# Side-chain preferences of a minibinder against an HD-GYP domain protein

An arginine projects from a loop of the target, an HD-GYP domain-containing protein from Armatimonadota, offering both a hydrogen-bonding tip and a long flank for packing. The site also includes hydrophobic side chains and a helix bearing acidic ones. The binder is an 86-residue minibinder.

Target sequence: MEDAIRALQLALELHDPGEREHAERVAVYAVATGEKLGMSDEDLIHLRRAGQLHDVGKIAVDRVILRKMGTLTEQDFEDLKKHADAAVDVLSAFPWLSPSVPMIRSHHERWDGMGYPRGLEGDEIPLGGRILAVAEAFDVMVSGSAWRRPLDPEDACMEIRDCSGTQFDPNVVAAFLSVQPLIQPLGQA

Starting binder sequence: LNVSPEDERRIKEAAAKALGVKSIDDLVLEPTELNENSLRSPGVQHFRVRAKKTGAALAIIARNAKGRYAVRALEENREELEKLRR

A model of the two together, with the target as the first chain:
């Protein structure tokens, strides 16, 4: 089981460098949030795996789109949205990942119903998907990229708090904000 | 701000309606860090709504390509928002 996760993460890392470290940090943030929300030990295992593999569908996305530094076109957005459903296809080869798949598929859904791929709203979104949405947004903001400078954790948390009730589940945001100060990324000091 | 002047006016009108603010002239839009260039929410634009005179952050407004809005008032500057609700 762990060998398959490592193999999938390595494949994604070769396709899009930095994705393995991103996935591991997201898994750490997600599990801490899920613990605060009272998820069972079994569901936390599924959530950890979902965090570790949440972007595996990016293998199906053209690298030109992933590396674009300017404004994405509408077609670029449609192509990017395909990674959520492509993840379902890749993960179908591993039946023991079945409980993680709904979390991965839904991690781009928005609390307000304006997300993708299904446009789920509120409690229709699996809890793990709602947790991953917050954890991923935080990691993207604090890690930065070639076209986005990193935010201090406090500023990233402010953005997340401001988007509570629109992009993010308010209960998940509250749980994340309560645990985030206790999480130290390894190798960052 | 990467929207037309007409779209900016529409976004301010939606924000003013949801927040109970009488005049859109009291509002300024600022893109958030989670705006449309975010790969996380493609096709959804996010703006922080600020009071024009003070710069106080009043709300977040999001809009999708189909013209649907989601608006949430921020607790941080509730007193400033109340002043604009006349």

All structures and binding outcomes here are computational predictions, not measurements. Each variant is built on the incumbent, the best design so far, and compared with it.

## 1. E76Y

The substitution E76Y gives a far better predicted binder, which becomes the incumbent. The glutamate, on a binder loop, lies close to the like charge of target D162. Tyrosine instead hydrogen-bonds to D162 and rests against both it and target R161. The gain probably reflects relieved repulsion together with these new contacts.

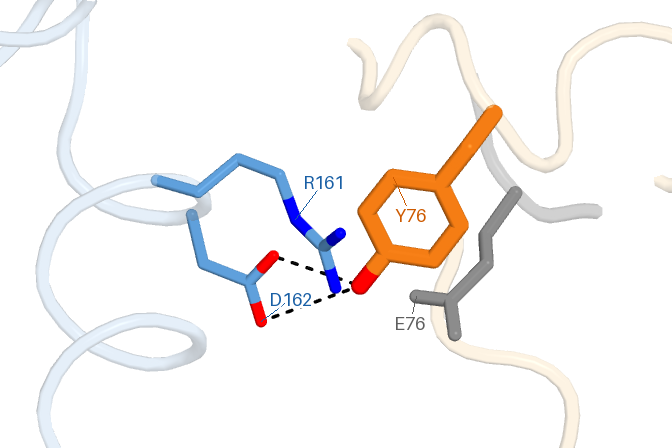
E76Y beside target R161 and D162, with the old side chain gray, the new one orange and target residues blue. Each close-up shows one of several predicted models, with close polar atoms joined by dashes; only those that persist from model to model count as bonds in the text.

## 2. S38N and H46Q

With S38N and H46Q, predicted affinity is higher, and both are kept. On binder strand 2, the incumbent's histidine only grazes target R110 and Q167, whereas glutamine's flexible amide hydrogen-bonds to both. Position 38, in helix 2, stays marginal, and binder R40 loses its salt bridge to target E136. Q46 seems the likelier contributor, although neither substitution is isolated.

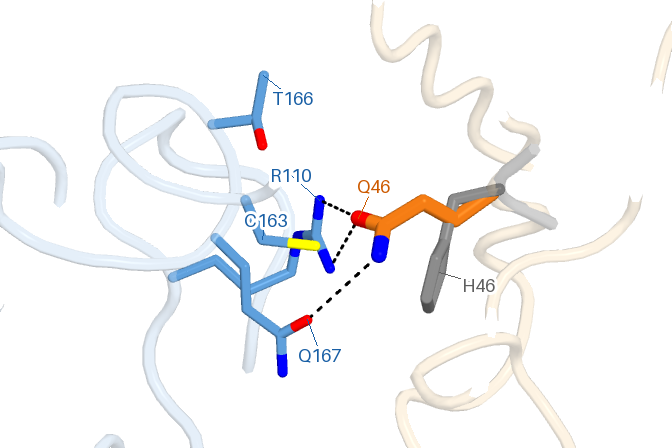
H46Q among target R110, C163, T166 and Q167.

## 3. S41T

S41T ranks about the same, so the incumbent stands. Serine in binder helix 2 brushes target R110 and Q167, and threonine brushes only Q167. The added methyl apparently finds little to engage in this pose.

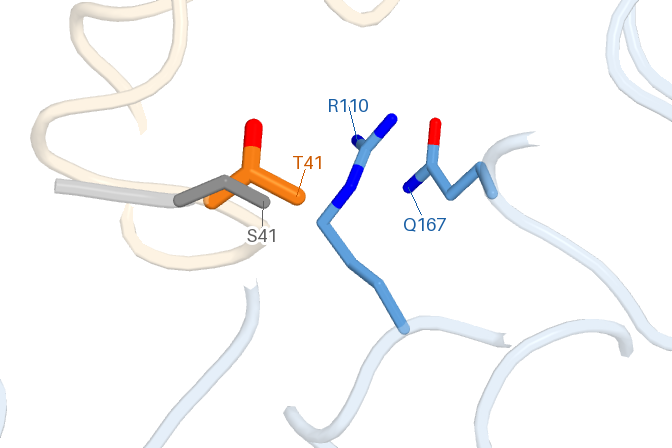
S41T near target R110 and Q167.

## 4. N37E, S41T, P42Y and A70S

Together, N37E, S41T, P42Y and A70S rank better and are carried forward. The pose shifts. In binder helix 2, E37 replaces a peripheral asparagine, meeting target V140 and forming a salt bridge with R148. Binder T41 now lies against target H108 and Y116. Tyrosine at 42 trades proline's contacts with target F77 and K81 for H108, R110 and G115, while retaining Y116.

On strand 4, binder S70 adds a hydrogen bond to target D112, and the unchanged binder N38 now bonds to target R110 and Q167. The helix plausibly sits better as a whole, but no single substitution can take the credit.

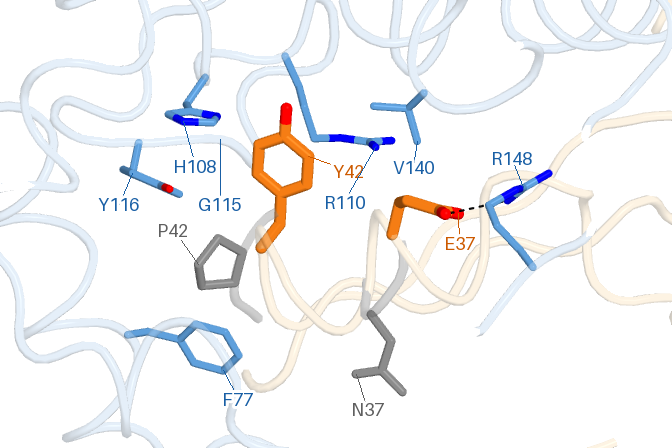
P42Y and N37E with target F77, H108, R110, G115, Y116, V140 and R148.

## 5. V44I

Predicted affinity is essentially unchanged by V44I, which is not adopted. The larger loop residue keeps valine's contact with target M114 and reaches R110, while binder Y42 gains a hydrogen bond to the target H108 backbone. Losses may offset these gains: binder N38 no longer bonds to R110, and binder R68 gives up its salt bridge to target E121.

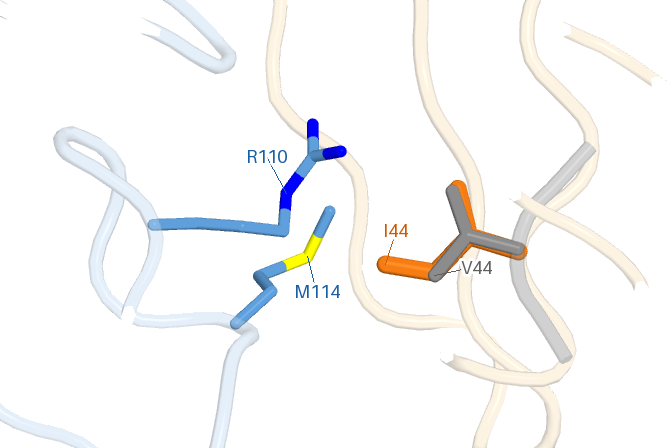
V44I beside target R110 and M114.

## 6. E37D and R68W

The variant carrying E37D and R68W is a poorer predicted binder and is discarded. The shorter aspartate preserves the salt bridge to target R148 but loses packing against it and V140. On strand 4, tryptophan merely skims target M114, where arginine packs against that residue and bonds to E121 and the D112 backbone. Either substitution could be responsible.

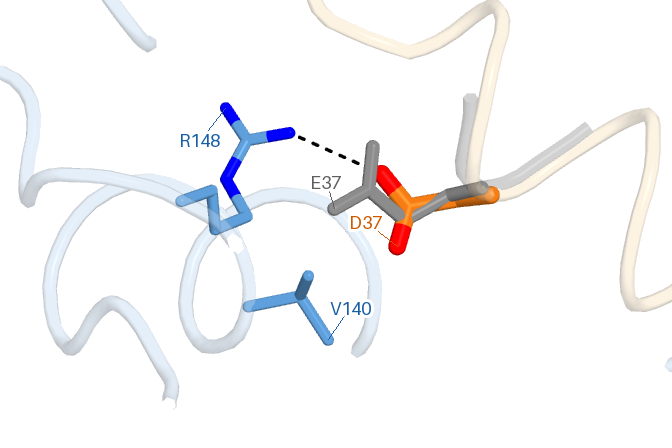
E37D with target V140 and R148.

## 7. Q46V, R48K, A62Y and R72E

Combining Q46V, R48K, A62Y and R72E ranks far worse, leaving the incumbent in place. No reliable pose emerges, so explanations rest on the old contacts. Valine cannot reproduce glutamine's hydrogen bonds to target R110 and Q167, and lysine may bridge target E159 and D162 less well than binder R48. Tyrosine at 62, on strand 3, might crowd the target's R110 loop, while glutamate at 72, on strand 4, alters the residue resting on target G165 and T166.

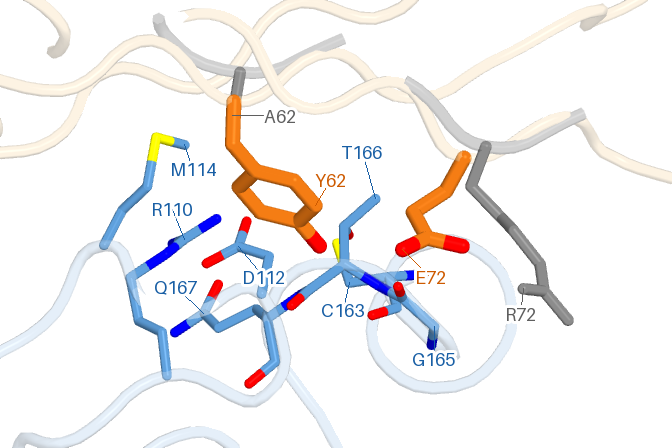
R72E and A62Y laid onto the earlier design's pose, near target R110, D112, M114, G165 and T166.

## 8. R68H and R72Y

R68H with R72Y lowers predicted affinity, and neither is kept. Histidine loses arginine's bonds to target D112 and E121 and scarcely reaches M114. Further along the same binder strand, tyrosine contacts target S164 and G165 instead of G165 and T166. Removing positive charge near an acidic surface may be unfavorable, but the effects cannot be separated.

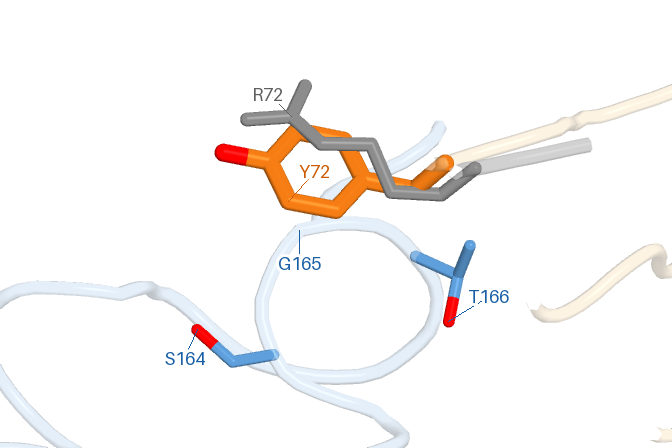
R72Y beside target S164, G165 and T166.

## 9. N38D, R40Y, A62L and Y76Q

A far poorer predicted binder results from N38D, R40Y, A62L and Y76Q, and the set is dropped. The complex cannot be placed with confidence. Aspartate lacks the amide with which binder N38 engages target R110 and Q167, and glutamine removes the ring lying against target R161 and D162. Binder positions 40 and 62 make only glancing contacts beforehand, so their part is unclear.

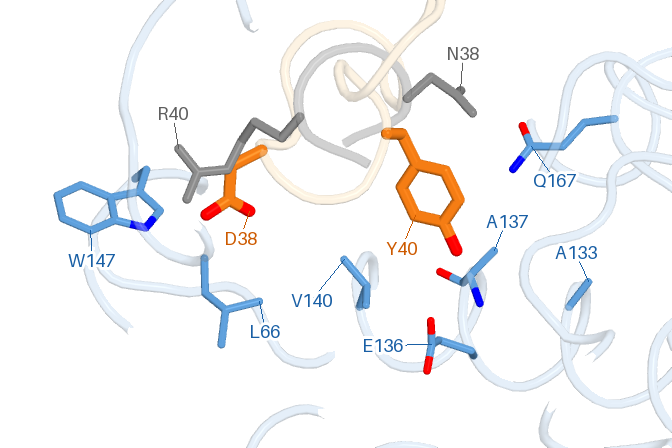
R40Y and N38D laid onto the earlier design's pose, near target L66, E136, V140, W147 and Q167.

## 10. L34P and R40A

The pair L34P and R40A ranks far lower and is rejected. Leucine, on a binder loop, occupies a hydrophobic patch formed by target A137, M141 and F168. Proline retains M141 and F168 but exchanges A137 for E159 and C163, while alanine at 40 makes no lasting contact. The pose shifts, binder E37 leaves target V140, and binder N38 loses its bonds to target R110 and Q167. Proline's constrained backbone may displace the following helix, though R40A could contribute.

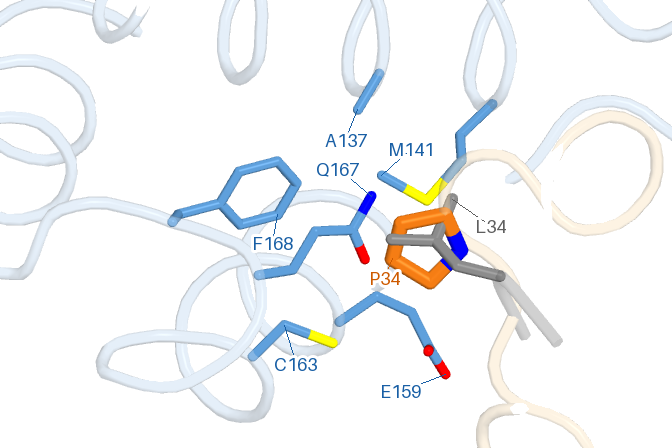
L34P among target A137, M141, E159, C163, Q167 and F168.

## 11. T32S, V44I and I60M

T32S, V44I and I60M yield higher predicted affinity and a new incumbent. Serine, on a binder loop, hydrogen-bonds to target E159, which threonine hardly reaches. Isoleucine again spans target R110 and M114, and methionine on strand 3 keeps target D162 but releases T166. Binder Y42 and Y76 gain hydrogen bonds to the target's H108 backbone and R161, respectively.

Since V44I alone is neutral, the gain presumably needs at least one of its companions. Binder R68 loses its bonds to target D112 and E121, suggesting that these are dispensable.

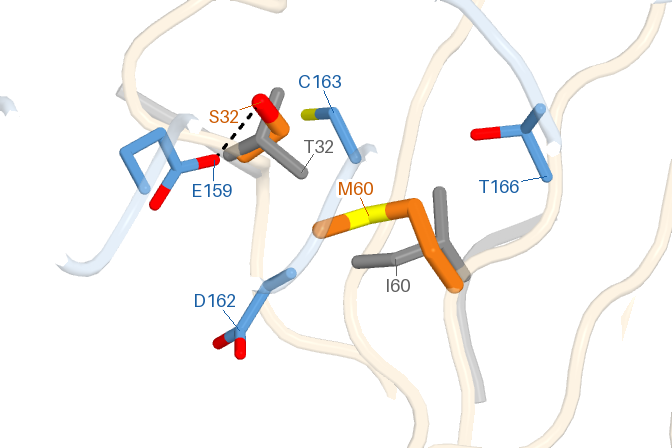
I60M and T32S with target E159, D162, C163 and T166.

## 12. I44M and L74F

With I44M and L74F, the design ranks level with the incumbent, which is retained. Both loop positions keep their partners: target R110 and M114 for methionine, and target D162 for phenylalanine. Binder N38 loses its bond to R110 without evident net cost.

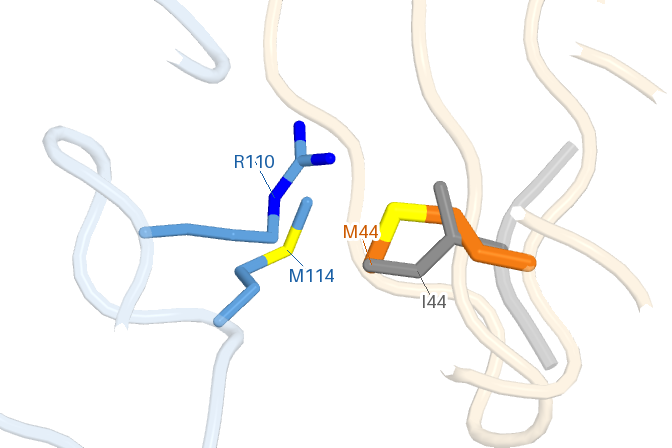
I44M beside target R110 and M114.

## 13. E33P, N38S and Y42F

Predicted affinity is lower with E33P, N38S and Y42F, so none is adopted. In the binder loop, proline forfeits glutamate's salt bridge to target R148 and, lacking an amide hydrogen, the backbone bond to E159. Serine loses asparagine's bonds to target R110 and Q167. Phenylalanine preserves tyrosine's packing but has no hydroxyl for the target H108 backbone. These accumulated polar losses plausibly explain the decline.

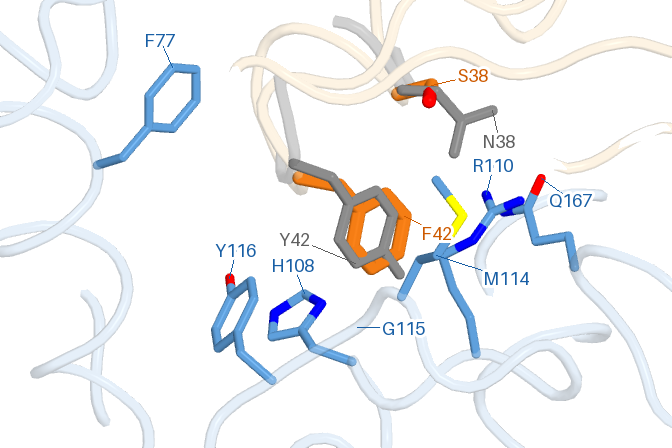
Y42F and N38S among target H108, R110, G115, Y116 and Q167.

## 14. E33H, L34K and N64W

The combination of E33H, L34K and N64W ranks far worse and is set aside. It has no dependable pose. Lysine would bring charge to the hydrophobic patch at target M141 and F168, histidine would remove the salt bridge to target R148, and tryptophan on strand 3 might crowd target M114. Each explanation remains conjecture.

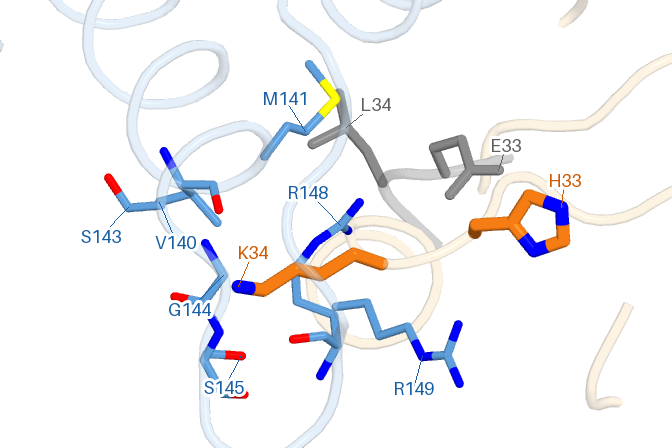
L34K and E33H laid onto the earlier design's pose, near target V140, M141, R148 and R149.

## 15. E33W, E37Y, R40L and Q46E

E33W, E37Y, R40L and Q46E make a much poorer predicted binder, and the incumbent holds. Tryptophan keeps the backbone bonds at 33 but loses the salt bridge to target R148, while tyrosine retains target V140 and adds a bond to E136. Leucine gives up arginine's contacts with target W147 and the K68 backbone. Glutamate at 46 loses the hydrogen bonds to target R110 and Q167, despite a charge complementary to R110. The polar losses probably outweigh the added contacts.

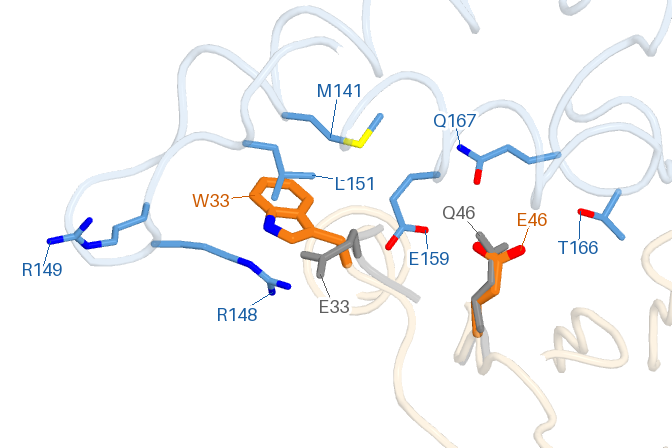
E33W and Q46E with target M141, R148, L151, E159, T166 and Q167.

## The final design and the target's preferences

The best design is variant 11, a far better predicted binder than the start, with a confidently modelled interface. It carries T32S, N37E, S38N, S41T, P42Y, V44I, H46Q, I60M, A70S and E76Y.

Final binder sequence: LNVSPEDERRIKEAAAKALGVKSIDDLVLEPSELNEENLRTYGIQQFRVRAKKTGAALAMIARNAKGRYSVRALEYNREELEKLRR

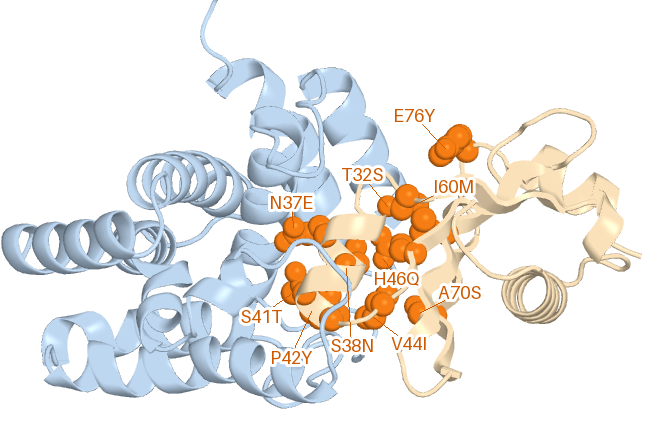
The final complex, with the target pale blue, the binder pale orange and side chains that differ from the start as orange spheres.

The predictions most clearly favor tyrosine over glutamate at binder position 76, beside target D162. Other preferences are inferred from grouped substitutions. They include neutral amides at 38 and 46 for target R110 and Q167, tyrosine at 42 against the target's H108 loop, and leucine at 34 in the hydrophobic patch. Supporting binder residues are glutamates at 33 and 37 near target R148, arginine at 48 facing target E159 and D162, and serines at 32 and 70 that bond to target carboxylates. Position 44 tolerates valine, isoleucine or methionine.

The predictions disfavor negative charge beside target D162 and, less certainly, proline or lysine at 34, acids at 38 or 46, bulk at 62, and replacement of the binder's arginines at 40, 68 and 72.